Student: The target is a PaaI family thioesterase from Halobacteria, with this sequence: MDAEDAWVPYYDLLGIDIETVADGYAAGRMAVTEQHSAAPGTEVAHGGAVASLADSVGYWAVSSANGGGLTPTVDLRLDYLAPGTDDLVGEAEVVRNGTSVGTVDVLVEREGDGETVALGRGTFKTGGSDTRGAWGGE

The starting binder is a nanobody: QWQLVESGGGLVQAGGSLRLSCTASGFPFSRLKLGWYRQTAGNEREWVAFIRPSGRTNYADSVKGRFTISRDNAKNTVYLQMNSLKPEDTAVYYCAAQSISSREPSWGQGTPVTVSS

Here is the predicted structure of the unmutated complex.
């Protein structure tokens, strides 16, 4: 699978770029700007922006293990360990790819020094890959 | 059963070059963050460079522009090309490997590098 195909309109809003998608693994980055900021006049990424990067790499990791099908998020649990004071890199790796649910480990780091900003686990729906609207969409 | 084996260390004059290698066994190598650390006597290990499964790299400020980390997943090997070496680069260099889920890296035995003035 080509990482250029790993795109949704939300990524343009947040400056998310998925750089690698292969075999139950995905990696991406988010250029952190003042628009991501948790406080006026800073470029410290809001926890929601961090979670968006984590969710994005988790999704594509599971999707890549499921033929590129739709694998919507069921659950995402993150421990926030350090401030996102730099551009961020995210990585996800599938731990279990079940017939109904896939699980991933996710990690978000500061790009410059590699400090862990967040780590956790995501759960994604599998087994419905031949339906376009796994969440009931059209 | 996990092993990391460094090689390529030695004595070199300032301004010279060395290439360190680290071969991994017992790991799912392509999914690992790989790195090099170094340590002088009486000090903590300091990070030198990392390379992620994506191929993205990071370097400590003290080595930027002089050192290059790379990986060859087919050979389960990570490299550190060290150019324009300075006496302050003298240290024992350690290979490190870490999965996304691991709290701590796995370490190699270290390979000593001495840069003479």
């Amino acid at each position: 699978m080509d990482a250029e195909d790993a795109w949704v309109p939300y990524y343009d809003l947040l400056g998310i770029d998925i750089e690698t998608v292969a075999d139950g693994y995905a990696a991406g980055r988010m250029a952190v700007t003042e628009q991501h900021s948790a406080a006026p006049g800073t470029e410290v990424a809001h926890g929601g922006a961090v979670a968006s990067l984590a969710d994005s790499v988790g999704y594509w990791a599971v999707s890549s293990a499921n033929g590129g099908g739709l694998t919507p998020t069921v659950d995402l649990r993150l421990d926030y360990l350090a401030p996102g004071t730099d551009d961020l890199v995210g990585e996800a790796e599938v731990v279990r790819n079940g017939t109904s649910v896939g699980t991933v480990d996710v990690l978000v780091e500061r790009e410059g020094d590699g400090e862990t900003v967040a780590l956790g686990r995501g759960t994604f729906k599998t087994g419905g890959s031949d339906t376009r609207g796994a969440w009931g969409g059209e | 059963q996990w092993q990391l084996v460094e090689s390529g260390g030695g004595l070199v004059q300032a301004g010279g070059s060395l290439r360190l290698s680290c071969t991994a066994s017992g790991f799912p190598f392509s999914r690992l963050k790989l790195g090099w650390y170094r340590q002088t006597a009486g000090n903590e290990r300091e990070w030198v460079a990392f390379i992620r499964p994506s191929g993205r790299t990071n370097y400590a400020d003290s080595v930027k522009g002089r050192f290059t980390i790379s990986r060859d997943n087919a050979k389960n090997t990570v490299y550190l090309q060290m150019n324009s070496l300075k006496p302050e680069d003298t240290a024992v260099y350690y290979c490190a490997a870490q999965s996304i889920s691991s709290r701590e890296p796995s370490w190699g035995q270290g390979t000593p590098v001495t840069v003479s003035s």

How does it sit on the target?

Tutor: All the structures and effects we discuss are computed predictions rather than measurements, so real binding may differ. Numbering runs sequentially along each chain, not by an antibody scheme.

The nanobody lies against acidic strands and their adjoining loops. In CDR1, R31 forms a salt bridge with target E93 and a hydrogen bond to the D23 backbone, while K33 pairs with target E109. In CDR2, R52 rests on target V89 and bridges to E91 and E109, and P53 leans against target Y25. Binder R56 pairs with target E19 and E111, near the like-charged R29, and binder N58 hydrogen-bonds to the E111 backbone. From CDR3, I100 nestles among target Y25, E91, A92, E93 and D105.

Student: With that as the running best, what does R52Y+I100R do?

Tutor: It is predicted to diminish binding greatly. The mutant cannot be placed reliably, so its contacts are unknown. Tyrosine removes the charge that faces target E91 and E109, and arginine puts a long, charged chain where isoleucine fits closely. Either substitution could be responsible.

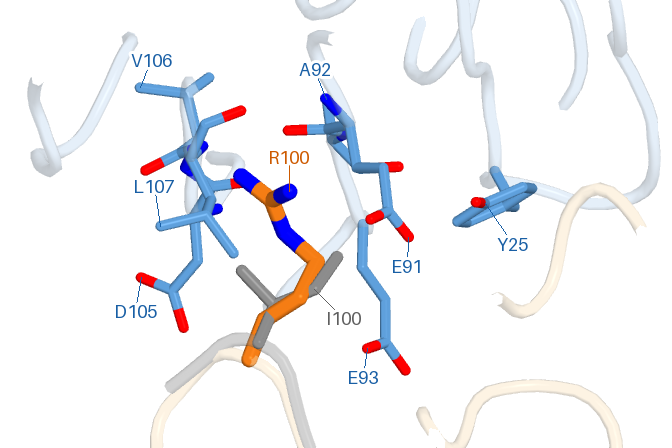
I100R laid onto the earlier design's pose near target Y25, E91, E93 and D105, with the old side chain gray, the new one orange and target residues blue. Throughout, dashed lines are the polar contacts of just the one model drawn; the text goes by what most predictions agree on, which may be fewer bonds.

Student: What about S99T, in CDR3?

Tutor: Predicted binding is essentially unchanged, so the starting design stays. Serine has no lasting contact with the target, and threonine, with its extra methyl group, only grazes target E93.

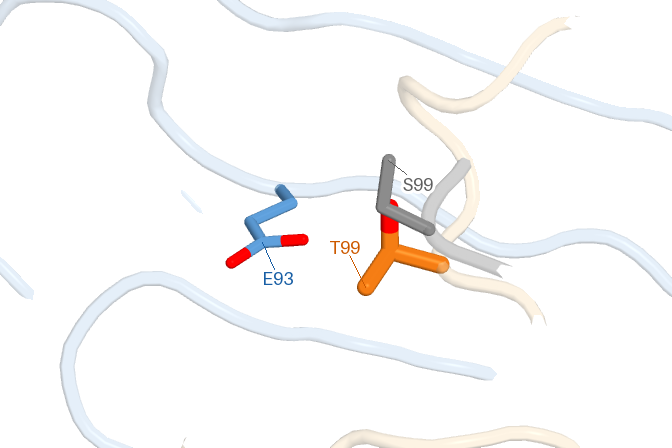
S99T beside target E93.

Student: And R52T+P53A+S54P, all in CDR2?

Tutor: Expected binding falls sharply, and no dependable pose emerges. Threonine cannot make R52's salt bridges, and alanine offers target Y25 less surface than proline. Binder S54 only brushes target T20, Y25 and A27, but proline there could bend the loop. These effects cannot be separated here.

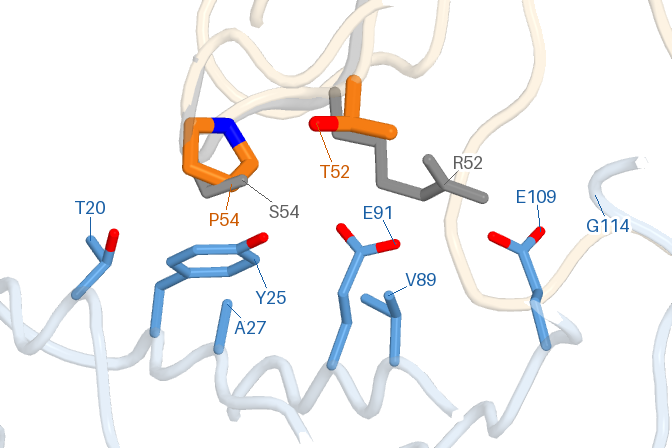
R52T and S54P with target T20, Y25, V89, E91 and E109.

Student: How does R52K+N58Y+S101V fare?

Tutor: This mutant is predicted to diminish binding severely, leaving its placement uncertain. Lysine keeps the charge at 52 but lacks arginine's flat, hydrogen-bonding head. Tyrosine adds bulk by the target's E111 backbone, and valine removes a CDR3 hydroxyl near target D105. Any of these might contribute.

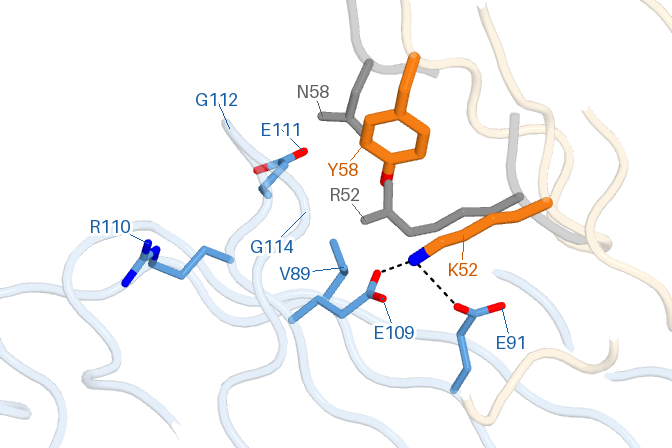
R52K and N58Y with target V89, E91, E109 and E111.

Student: What happens with S54A?

Tutor: Modelled binding stays about level, and the substitution is not kept. Alanine skims target T20, Y25 and A27 as serine does, suggesting the hydroxyl is dispensable. Binder R52 gains hydrogen bonds to the target's R110 and E111 backbone, and P53 meets target E91, without evident benefit.

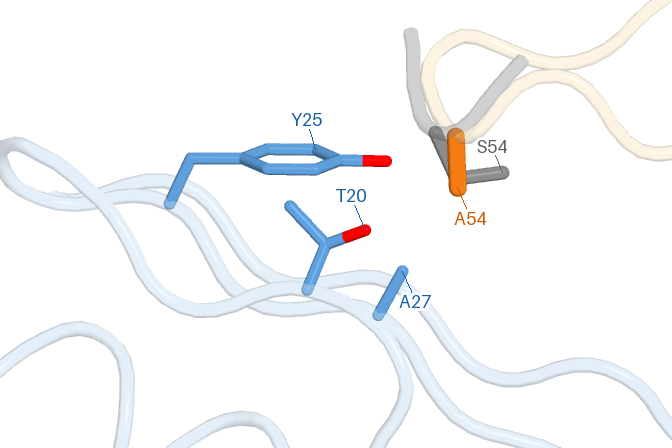
S54A next to target T20, Y25 and A27.

Student: And K33G, in CDR1?

Tutor: A large loss of binding is predicted, with no trustworthy pose. Glycine has no side chain to pair with target E109, and it may also loosen the loop. Since this substitution comes alone, the lysine appears important.

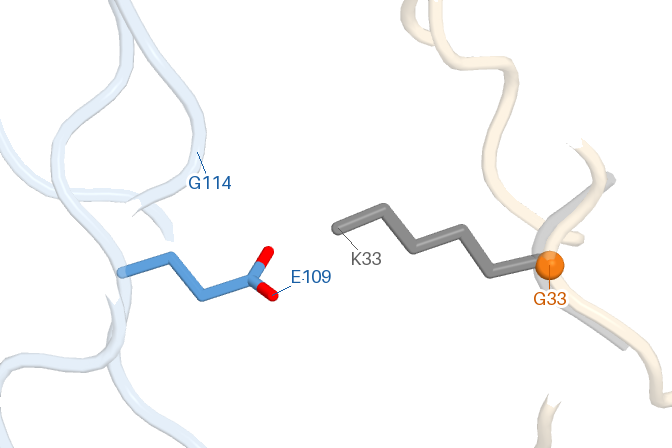
K33G with target E109 and G114.

Student: What does R31Y do in the same loop?

Tutor: It is predicted to diminish binding, and the mutant's position is unresolved. Arginine links the target's D23 backbone and E93 side chain. A neutral ring cannot supply that salt bridge and probably suits this acidic spot less well.

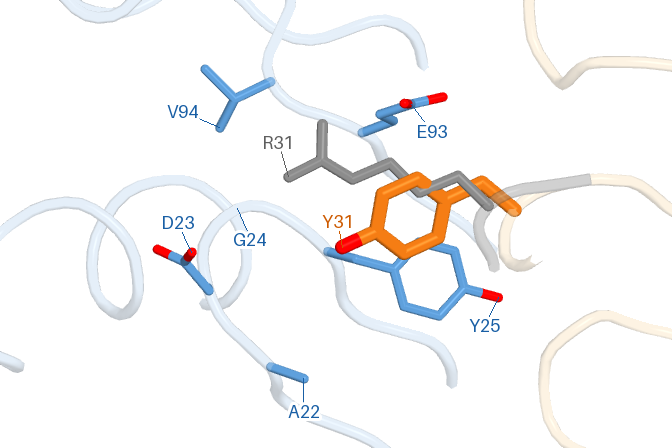
R31Y near target D23, Y25 and E93.

Student: What about R52E?

Tutor: Computed binding drops steeply, and the nanobody finds no convincing placement. Reversing the charge puts a carboxylate where arginine pairs with target E91 and E109, plausibly turning attraction into repulsion.

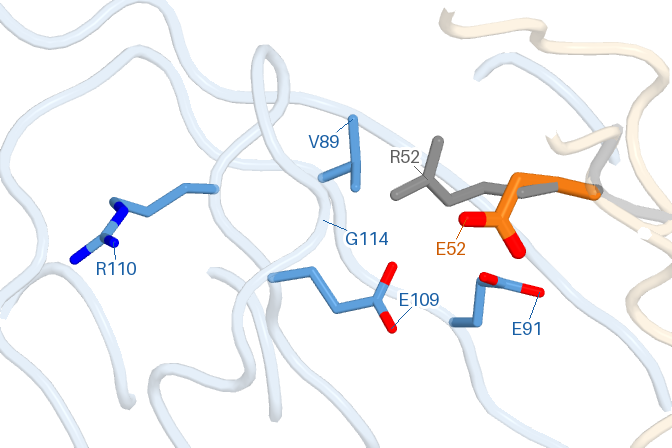
R52E laid onto the earlier design's pose, with target V89, E91 and E109.

Student: And N58S, in CDR2?

Tutor: This is predicted to boost binding, and it becomes the running best. Serine keeps the hydrogen bond to the target's E111 backbone, while binder S54 gains a backbone hydrogen bond to target Y25. Perhaps the smaller side chain lets CDR2 settle more comfortably.

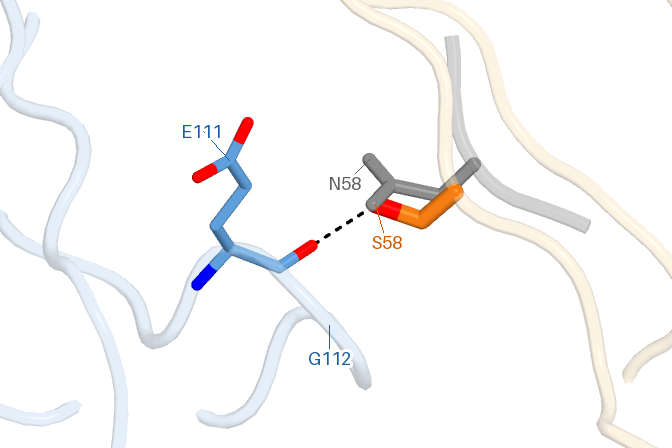
N58S beside target E111 and G112.

Student: How does I100H do on that background?

Tutor: It is expected to diminish binding greatly. Isoleucine fits against target Y25, E91, A92, E93, D105 and V106, whereas the mutant has no reliable pose. Acidic side chains have nonpolar stems, so this patch may prefer an aliphatic partner to a polar ring.

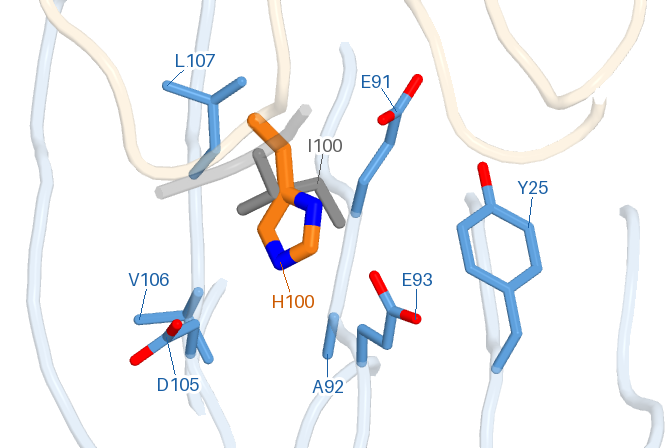
I100H among target Y25, E91, A92, E93, D105 and V106.

Student: What about T57P+S58G+I100V?

Tutor: Together they are predicted to boost binding, and all are carried forward. Binder position 57 makes no steady contact either way. Glycine gives up the bond to target E111 and just brushes G112, while valine keeps most of isoleucine's packing but leaves target Y25.

Elsewhere, binder R52 gains hydrogen bonds to the target's R110 and E111 backbone, and S101 bonds to target D105. Lost are R31's salt bridge with target E93, R52's packing against target E91 and S54's bond to target Y25. The loops seem to reseat, but no single substitution can take the credit.

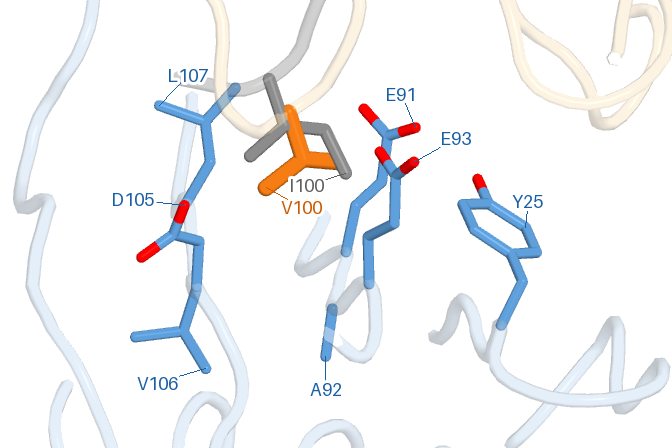
I100V with target Y25, E91, E93, D105 and V106.

Student: And R52N?

Tutor: Predicted binding is much diminished. Arginine lies against target V89, pairs with E109 and bonds to the R110 and E111 backbone, while asparagine only just reaches V89. Binder R56 gains contact with target R29, but that apparently cannot replace the lost reach and charge.

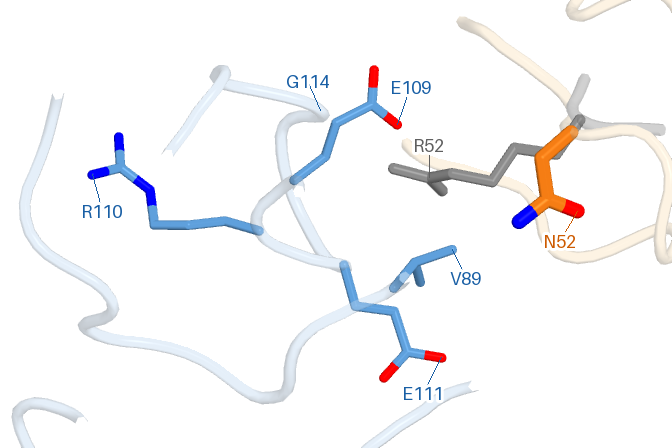
R52N with target V89, E109, R110 and E111.

Student: What comes of P53M+R56Q?

Tutor: The pair is predicted to diminish binding. Methionine still rests against target Y25. Glutamine touches and hydrogen-bonds to target E111, but the salt bridges to E19 and E111 disappear. Lost charge is a plausible cause, though losing proline's rigidity could matter too.

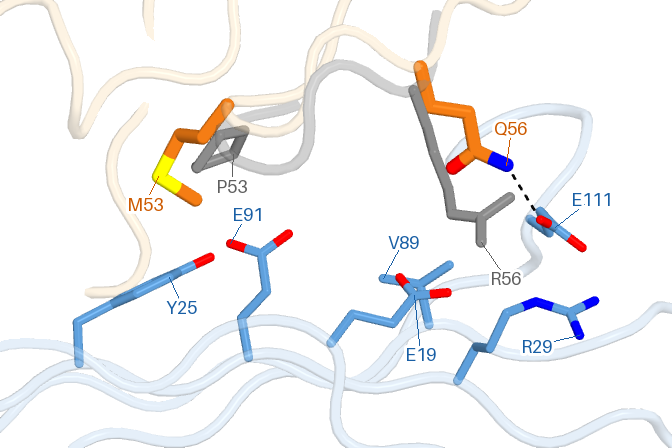
P53M and R56Q with target E19, Y25, R29 and E111.

Student: How about P28D+P105L, in CDR1 and CDR3?

Tutor: A boost in binding is predicted, making this the running best. Neither position holds a contact with the target, before or after. However, binder R103 now lies against target L107 and forms a salt bridge with E109. Removing the nearby proline might free CDR3 to reach them, but the substitutions are not tested separately.

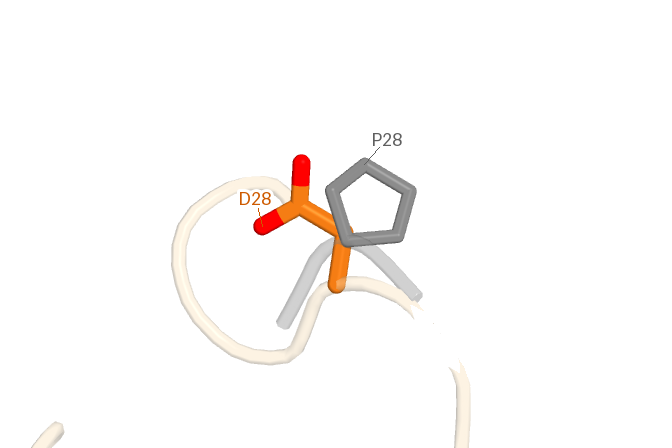
P28D, with no target residue close enough to be drawn.

Student: What does D28P+G58N+V100I do?

Tutor: It is predicted to diminish binding greatly, although each substitution restores a starting residue. Position 28 stays out of contact. Asparagine meets target G112 and bonds to its backbone, and isoleucine picks up target Y25, A92 and L107 while leaving V106. Binder S101 loses its hydrogen bond to target D105. The larger side chains may prop the loops out of position, so added contacts need not mean a better fit.

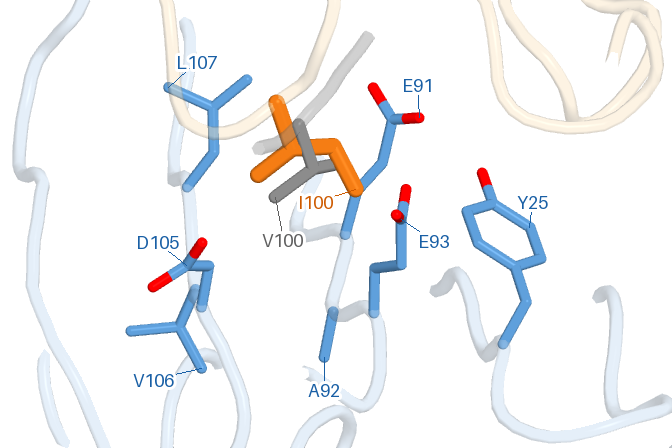
V100I among target Y25, A92, D105, V106 and L107.

Student: And F50Q, in CDR2?

Tutor: Expected binding falls a long way. Phenylalanine covers the target loop at D113 and G114, whereas glutamine only grazes E111 and G114. Binder R52 also loses its packing against target E111, and R103 lets go of target L107 and E109. The broad ring probably helps position its neighbors.

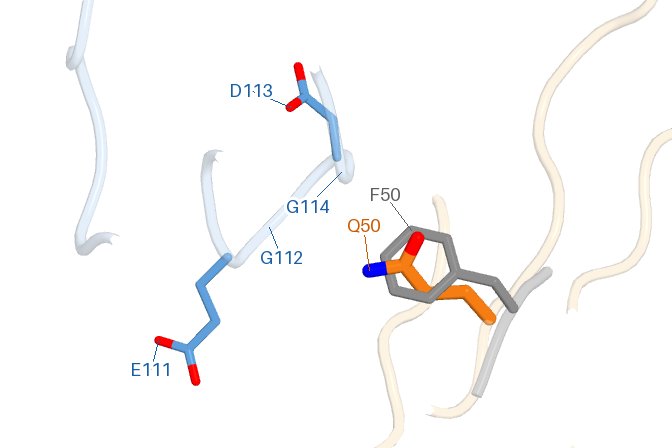
F50Q beside target E111, G112, D113 and G114.

Student: What does S99T do in the present running best?

Tutor: Here it is predicted to boost binding, and it is kept. Both serine and threonine touch target E93 only lightly, and binder R56 gains packing against target R29. These contacts do not really explain the gain. The same substitution is neutral in the starting design, so its value seems to depend on the background.

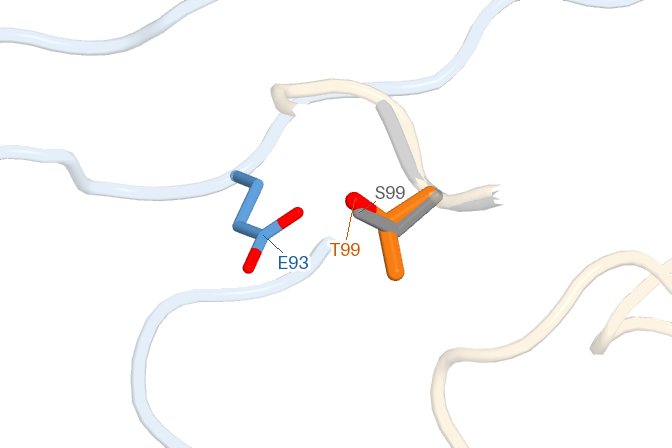
S99T next to target E93.

Student: And R56S+R103K?

Tutor: This mutant is predicted to diminish binding sharply. Serine gives up the salt bridges to target E19 and E111 and the packing against R29, keeping only a faint touch on E111. Lysine at 103 retains none of arginine's contacts with target L107, L119 and E109, despite sharing its charge. Either loss could drive the result.

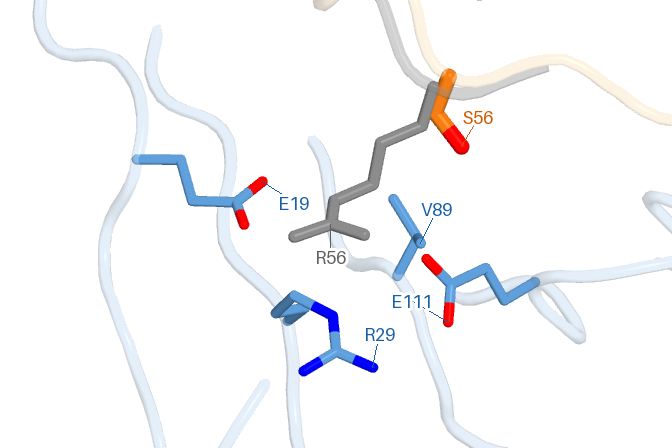
R56S with target E19, R29, V89 and E111.

Student: Which design comes out best overall?

Tutor: The one carrying P28D+T57P+N58G+S99T+I100V+P105L relative to the start. It is predicted to bind far better, with a confidently modelled interface. Its sequence is: QWQLVESGGGLVQAGGSLRLSCTASGFDFSRLKLGWYRQTAGNEREWVAFIRPSGRPGYADSVKGRFTISRDNAKNTVYLQMNSLKPEDTAVYYCAAQTVSSRELSWGQGTPVTVSS

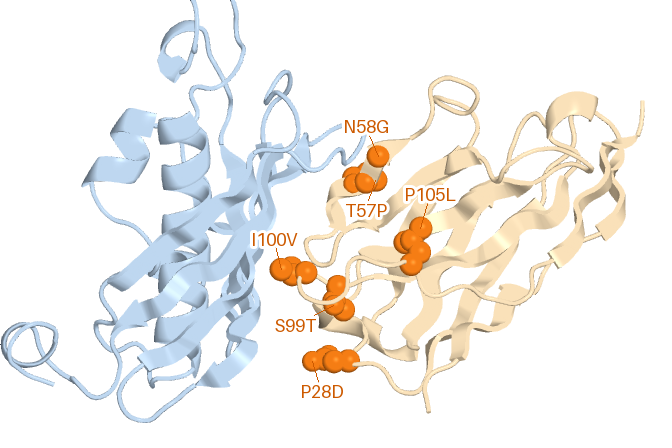
The whole final complex, with the target pale blue, the binder pale orange and side chains that differ from the start as orange spheres.

Student: So what does this target want from a binder?

Tutor: The predictions favor long, positive side chains across its acidic face. Binder R52 is central, pairing with target E109 and bonding to the R110 and E111 backbone, and every mutant replacing it fares far worse. Single substitutions also support keeping K33, which faces target E109, and R31, which reaches target D23 and Y25. Arginine looks preferable at 56, for target E19 and E111, and at 103, for target L107, L119 and E109, though that evidence comes from combined substitutions.

Around these charges, the predictions favor close packing. Aromatic F50 and framework W47 sit against the target's D113 loop, and P53 rests on target Y25. A compact aliphatic residue suits binder position 100, with S101 beside it bonding to target D105. Small residues do best at 58, and changes with little direct contact, such as T99, can help in a suitable background.

They argue against removing or reversing the positive charges, swapping the ring at 50 for a polar amide, placing a large polar residue at 100, and probably adding bulk at 58.